Engineer: The target is human CEACAM5.

Target sequence: PKPSISSNNSKPVEDKDAVAFTCEPEAQNTTYLWWVNGQSLPVSPRLQLSNGNRTLTLFNVTRNDARAYVCGIQNSVSANRSDPVTLD

Starting minibinder: GPIDIPVIDEDGNKSTEQIGVNIHSKNIVSIAYYAGGEDEDGEPELRFAIIKKKYLKKFLKKIKKYKNPTTKEAPELLKEVIEEAEKDQ

In silico complex, binder last:
Amino acid sequence: PKPSISSNNSKPVEDKDAVAFTCEPEAQNTTYLWWVNGQSLPVSPRLQLSNGNRTLTLFNVTRNDARAYVCGIQNSVSANRSDPVTLD
Amino acid sequence: GPIDIPVIDEDGNKSTEQIGVNIHSKNIVSIAYYAGGEDEDGEPELRFAIIKKKYLKKFLKKIKKYKNPTTKEAPELLKEVIEEAEKDQ
Repeated sequence: PKPSISSNNSKPVEDKDAVAFTCEPEAQNTTYLWWVNGQSLPVSPRLQLSNGNRTLTLFNVTRNDARAYVCGIQNSVSANRSDPVTLD
Repeated sequence: GPIDIPVIDEDGNKSTEQIGVNIHSKNIVSIAYYAGGEDEDGEPELRFAIIKKKYLKKFLKKIKKYKNPTTKEAPELLKEVIEEAEKDQ
């Protein structure tokens, strides 16, 4: 099945709010992967992975964070990716 | 769990390329990786392979020798190793 991305704050305030993206669904023995604009995650103190990489948190969102976020799930037999989600 | 490969992006900034790894069976792993570039819909092309664990180790050794691989170089190197592993099946 295809994963989806949920967000705890659909309308974050620039330079003030943080946004947490969660890759759904939660499952045992699952590896979670993240990409931004079809590329690797940038190394930044504002981007934190947590909850076994299932949650990607962006602190102090900026205009540069209005990018396409994609997560993937992978187990021992399959892998699938989400549709992209963009911040406003 | 995922393996994070340090890479250099097109702007010269540090990034991490993630490779999903799960145990399939003894000495066999499943690998999920970004194949570089986008599919026809403009989305990242996620690929999946089941290979002998020794080929994952071979990839990791090669990536260490590469020093500062780019976001293009790392997926191509992994693709080469996966193709080799599939021929050995």

Analyst: All structures and binding outcomes here are predictions, with no experiment behind them.

Engineer: Consider a binder with aspartate in place of Glu17 and phenylalanine in place of both Val21 and Tyr34. Does this raise, lower or preserve binding?

Analyst: It raises predicted binding and becomes the baseline. Tyr34 hydrogen-bonds to the backbone of target Gly38; Phe34, lacking the hydroxyl, instead lies against target Leu33, Trp34, Trp35 and Val70. That hydrophobic fit may help, but no swap is isolated.

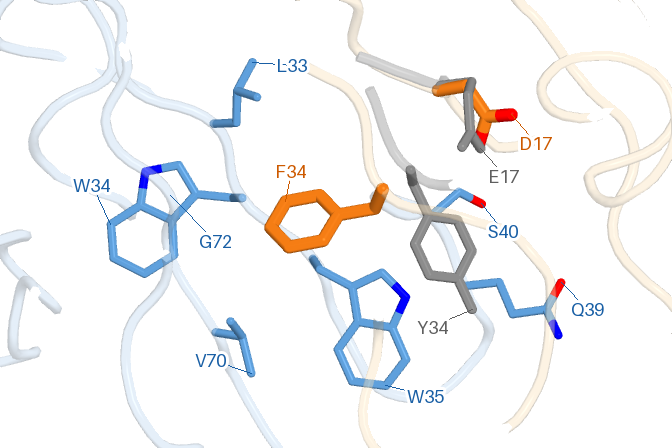
Phenylalanine in place of Tyr34 and aspartate in place of Glu17 (old gray, new orange), near target Trp35, Ser40 and Val70 (blue). The close-ups each come from a single predicted structure, whose polar contacts are dashed; the text counts only contacts that most of the models share.

Engineer: Does alanine in place of Asn22, with glutamate in place of Lys72, bring stronger binding than the baseline's?

Analyst: No, predicted binding weakens sharply, leaving no reliable pose. Alanine cannot reproduce Asn22's hydrogen bonds to target Thr31 and Gln74, a plausible cause since Lys72 only grazes target Gln39.

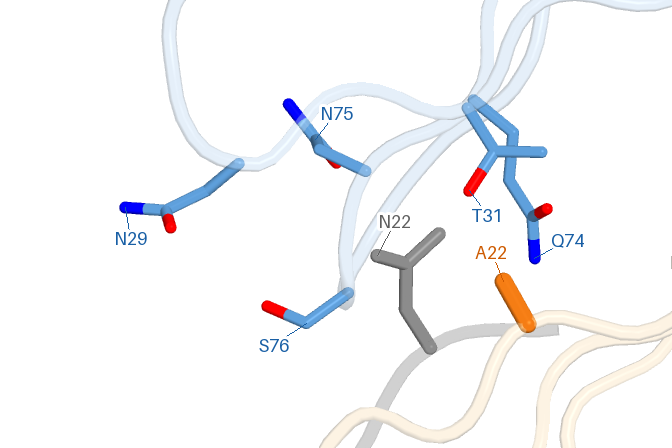
Alanine in place of Asn22, overlaid on the earlier pose near target Thr31 and Gln74.

Engineer: Is glutamate in place of His24, with phenylalanine in place of Leu46, bad news?

Analyst: Yes, predicted binding suffers badly, and the binder's placement becomes uncertain. His24 hydrogen-bonds to the backbone of target Ser76, while Leu46 rests against target Ala79, Asn80 and Arg81. Glutamate may forfeit that bond, or the ring may fit poorly.

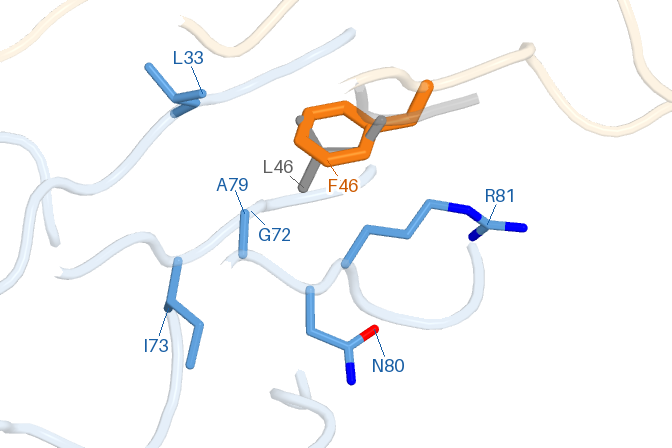
Phenylalanine in place of Leu46, overlaid on the earlier pose near target Ala79 and Arg81.

Engineer: Comment on whether lysine in place of both Phe21 and Phe48, with arginine in place of His24, favors binding.

Analyst: It strongly disfavors predicted binding, with no trustworthy pose. Phe48 covers target Gln74 and Val77 through Ala79, where a charged chain probably substitutes poorly for a ring, though the other swaps may contribute.

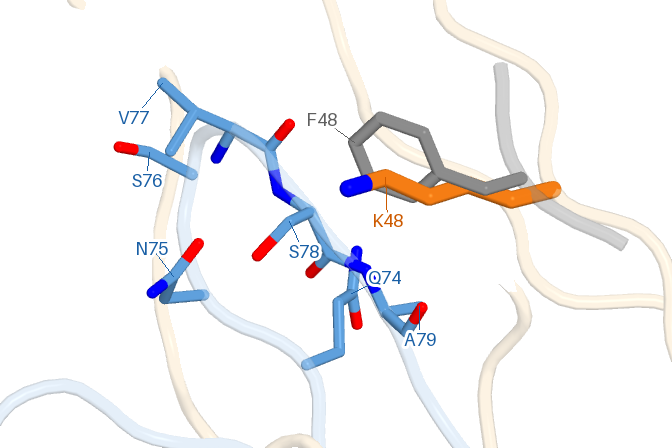
Lysine in place of Phe48, overlaid on the earlier pose near target Gln74 and Val77.

Engineer: Where does glutamate in place of Asp17, with lysine in place of Glu40, stand against the baseline?

Analyst: Ahead in predicted binding, so both carry forward. The restored Glu17 only brushes target Ser40, and binder loop position 40 makes no lasting contact either way. The contacts don't explain the gain.

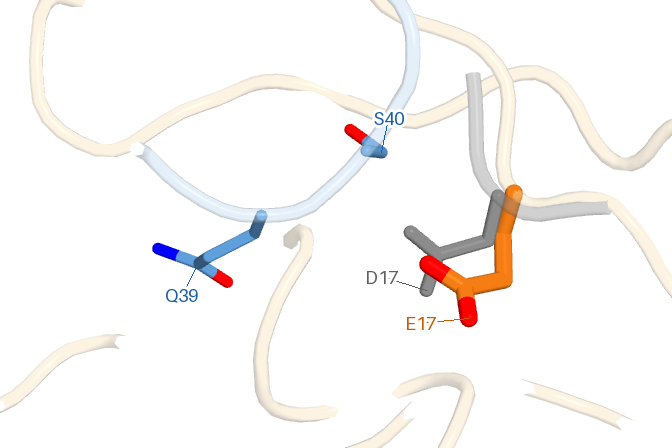
Glutamate in place of Asp17, near target Gln39 and Ser40.

Engineer: Consider alanine in place of Ser15, proline in place of Ile23 and tyrosine in place of Phe34. Does binding rise, fall or hold?

Analyst: Predicted binding falls. Alanine loses Ser15's hydrogen bonds to target Ser40 and the Leu41 backbone, and Tyr34 largely withdraws from the patch around target Trp35. Position 23 remains peripheral.

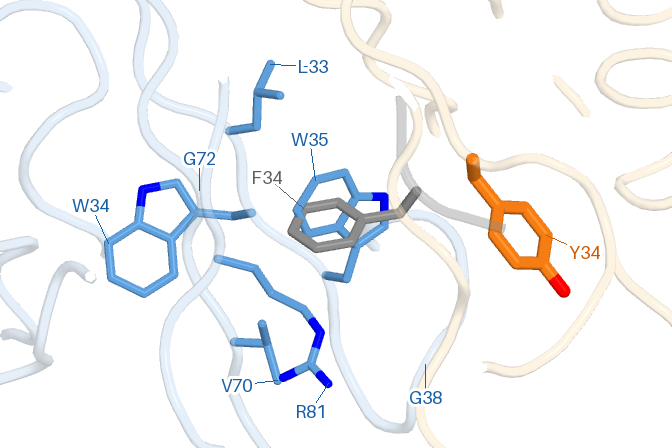
Tyrosine in place of Phe34, near target Trp35 and Gly38.

Engineer: Does valine in place of Phe21, with tyrosine in place of Phe34, strengthen binding?

Analyst: No, predicted binding weakens greatly. Tyr34 trades broad hydrophobic contact for a bond to the backbone of target Gly38. Val21 keeps the backbone bond to target Gln74, so its contacts reveal no penalty of its own.

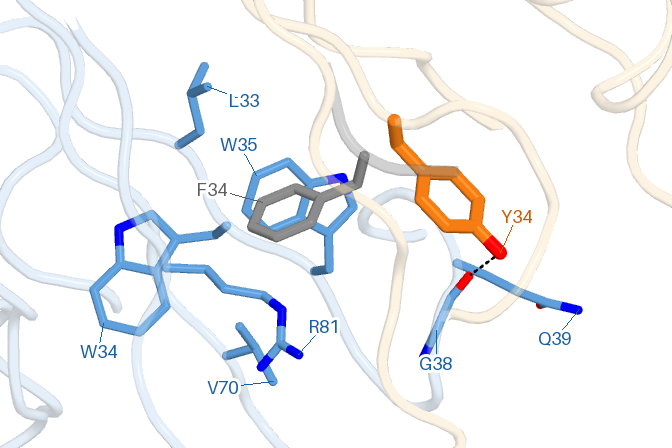
Tyrosine in place of Phe34, beside target Trp35, Gly38 and Val70.

Engineer: Is alanine in place of Ser15, with tyrosine in place of Phe34, bad news?

Analyst: Yes, predicted binding suffers even without Pro23. Ser15's bonds disappear and Tyr34 again reaches target Gly38. The drop is smaller than when Val21 accompanies Tyr34, suggesting that Phe21 matters.

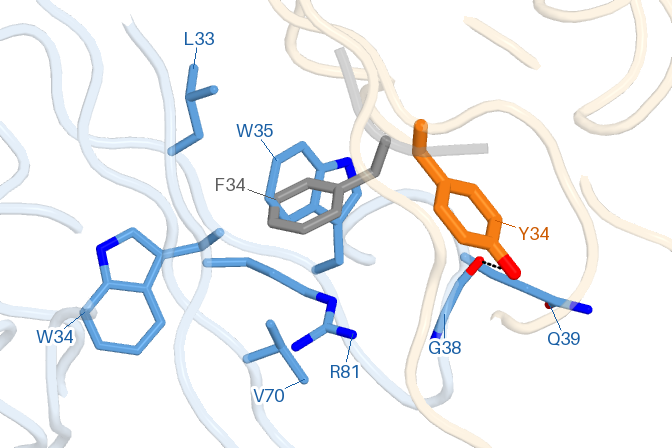
Tyrosine in place of Phe34, with target Leu33, Trp35 and Gly38.

Engineer: Does lysine in place of Phe34, with leucine in place of Glu38, favor or disfavor binding?

Analyst: It heavily disfavors predicted binding, and no dependable pose emerges. Binder Glu38 has no stable target contact, so the likelier problem is a charge facing hydrophobic target Leu33, Trp35 and Val70.

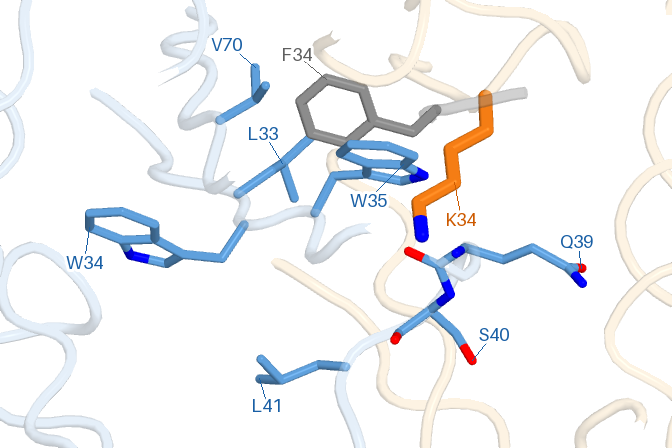
Lysine in place of Phe34, overlaid on the earlier pose near target Leu33, Trp35 and Val70.

Engineer: Where does a trial with serine in place of Pro2, lysine in place of Asn22 and leucine in place of Phe34 stand?

Analyst: Behind the baseline in predicted binding. Ser2 loosens proline's contact with target Thr31, Leu33 and Asn53. Lys22 hydrogen-bonds to the target's Asn29 backbone instead of Thr31, and Leu34 reaches only target Trp35 and Gly38. Any of these could contribute.

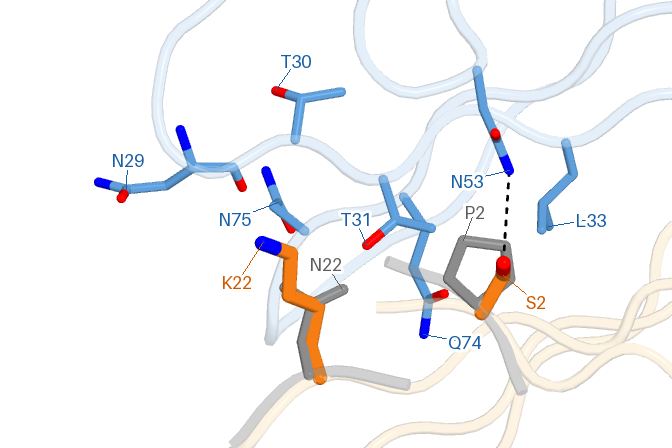
Lysine in place of Asn22 and serine in place of Pro2, near target Asn29, Thr31 and Leu33.

Engineer: Consider glutamate in place of both His24 and Lys72, with phenylalanine in place of Leu46. What happens to binding?

Analyst: Predicted binding drops steeply, without a credible pose. In this baseline, His24 only skims the target and Lys72 has no steady contact, which casts suspicion on disturbing Leu46's fit against target Ala79 through Arg81.

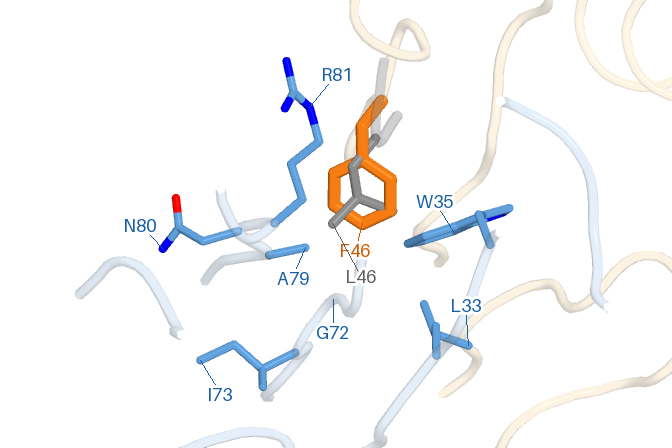
Phenylalanine in place of Leu46, near target Trp35, Ala79 and Arg81.

Engineer: Does tryptophan in place of Phe21, with isoleucine in place of Pro44, bring stronger binding?

Analyst: No, predicted binding roughly matches the baseline, which stays. Trp21 keeps the backbone bond to target Gln74. Ile44 adds packing against target Val70 and Arg81, perhaps offset by binder Glu43 losing its salt bridge to that arginine.

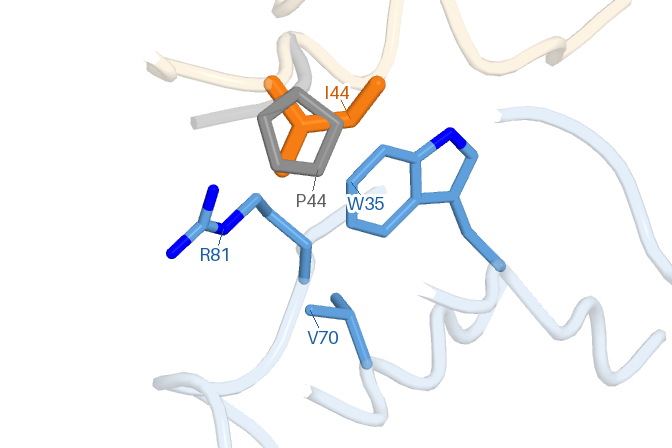
Isoleucine in place of Pro44, near target Trp35, Val70 and Arg81.

Engineer: Is valine in place of Gly36, with asparagine in place of Leu46, bad news?

Analyst: Yes, predicted binding suffers severely, and the pose is unresolved. Polar asparagine may not replace leucine's packing on target Ala79 through Arg81, and valine could strain the binder loop near target Trp35.

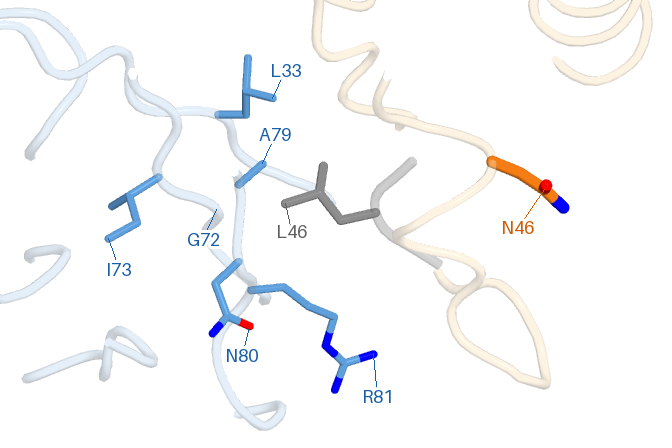
Asparagine in place of Leu46, overlaid on the earlier pose near target Ala79 and Asn80.

Engineer: Comment on glutamine in place of Thr16, asparagine in place of Phe34 and valine in place of Glu43: favorable or unfavorable?

Analyst: Neither; predicted binding is about level, and the baseline stays. Asn34 gives up hydrophobic packing but bonds to the backbone of target Gly38, and Val43 loses the salt bridge to target Arg81. Gln16's added contact with target Val43 may help compensate.

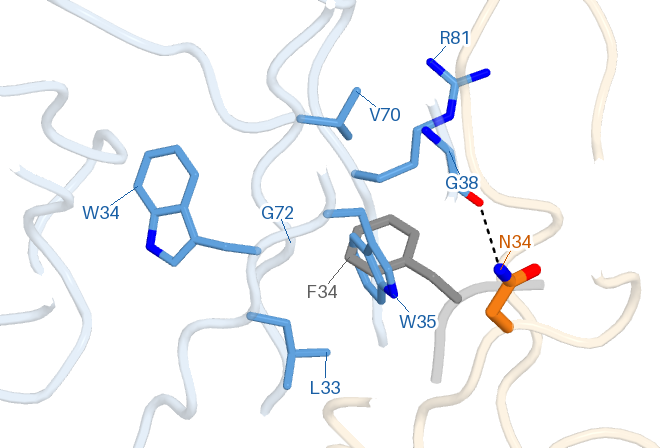
Asparagine in place of Phe34, near target Trp35 and Gly38.

Engineer: Where does tyrosine in place of Phe34, with arginine in place of Pro75, stand?

Analyst: Ahead in predicted binding, making it the new baseline. Arg75 reaches from a binder helix to hydrogen-bond with the backbone of target Gly38, while Tyr34 lies against target Trp35 and Arg81. Proline has no steady contact, so arginine plausibly drives the gain, though it is never tried alone.

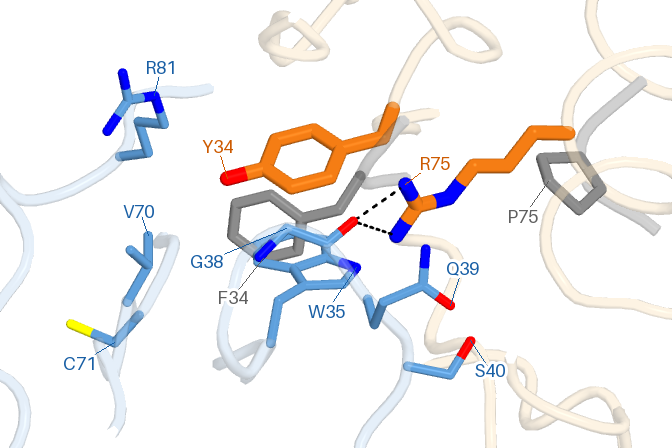
Tyrosine in place of Phe34 and arginine in place of Pro75, near target Trp35, Gly38 and Arg81.

Engineer: Consider serine in place of Pro2 and tryptophan in place of Leu46. Do they raise, lower or preserve binding?

Analyst: They lower predicted binding. Ser2 scarcely reaches target Thr31 and Leu33, and Trp46 loses target Ala79 while keeping Trp35, Asn80 and Arg81. The larger side chain may fit less closely.

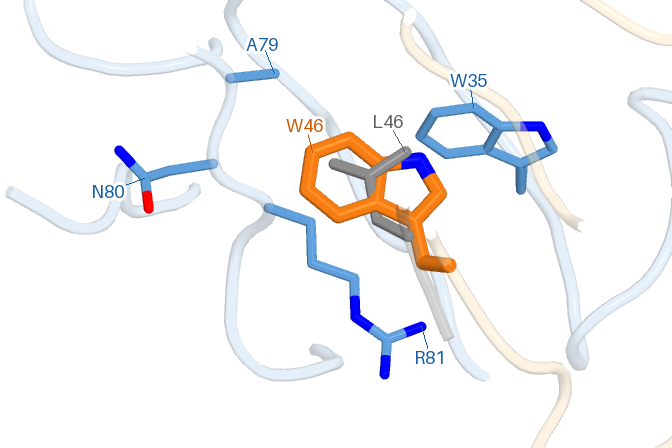
Tryptophan in place of Leu46, near target Trp35, Ala79 and Arg81.

Engineer: Do threonine in place of Pro2, histidine in place of Asp9 and aspartate in place of Leu46 strengthen binding?

Analyst: No, predicted binding is far weaker. Asp46 forms a salt bridge with target Arg81 but abandons target Trp35, Ala79 and Asn80. Thr2 also loosens its hold, while position 9 stays marginal. The charge pair apparently cannot repay the lost packing.

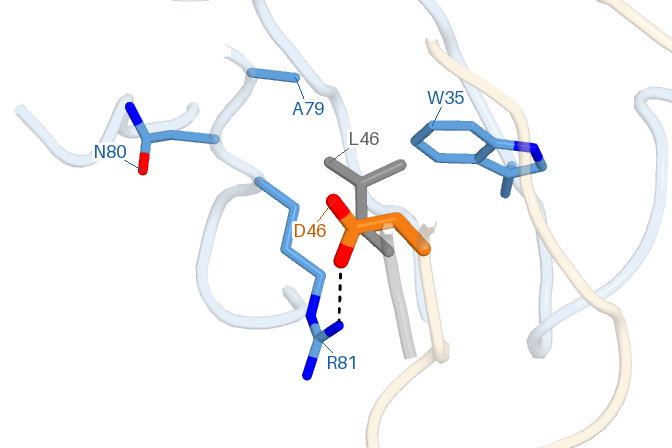
Aspartate in place of Leu46, near target Trp35 and Arg81.

Engineer: Are leucine in place of Asp9, asparagine in place of Phe21 and leucine in place of Ile31 bad news?

Analyst: Yes, predicted binding suffers greatly. Position 21 loses its backbone bond to target Thr31, and binder Asn22 loses a bond to target Gln74. Positions 9 and 31 hardly meet the target, so losing the ring is suspect, although effects on the binder's fold are possible.

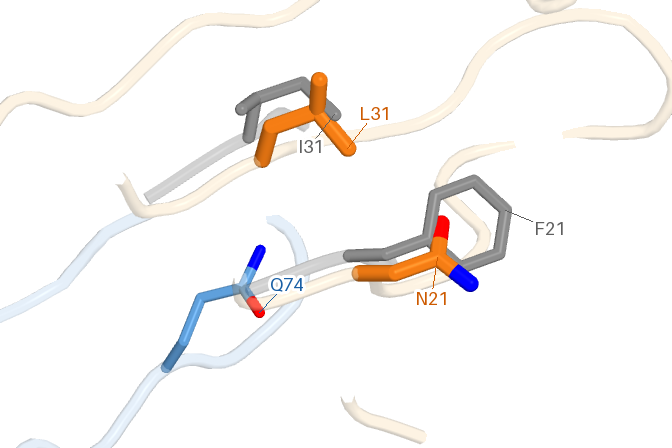
Asparagine in place of Phe21 and leucine in place of Ile31, near target Gln74.

Engineer: Which design ranks best overall?

Analyst: The one carrying Arg75, whose predicted binding is far better than the start's. Its net swaps are phenylalanine in place of Val21, lysine in place of Glu40 and arginine in place of Pro75.

Final sequence: GPIDIPVIDEDGNKSTEQIGFNIHSKNIVSIAYYAGGEDKDGEPELRFAIIKKKYLKKFLKKIKKYKNPTTKEARELLKEVIEEAEKDQ

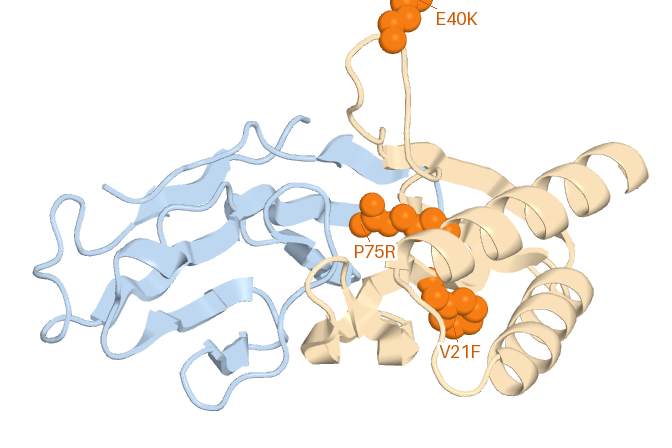
The final complex, with the target pale blue, the binder pale orange and side chains differing from the start as orange spheres.

Engineer: What does this target want from a binder?

Analyst: The predictions favor a strand whose Lys14 and Thr16 pair with the backbone of target Val43 and Leu41, supported by hydrophobic packing: Leu46 against target Trp35 and Ala79 through Arg81, Phe48 over target Gln74 and Val77, and Pro2 against target Thr31 and Leu33. They also favor an aromatic residue at 21 and hydrogen-bonding side chains, with Asn22 reaching target Thr31 and Gln74, His24 target Ser76, and Arg75 target Gly38.

Binder position 34 accommodates phenylalanine, tyrosine or asparagine, depending on the accompanying swaps. The predictions argue against lysine at 34 or 48, alanine at 22, and aromatic or polar replacements for Leu46. Because every trial combines swaps, these preferences remain inferences.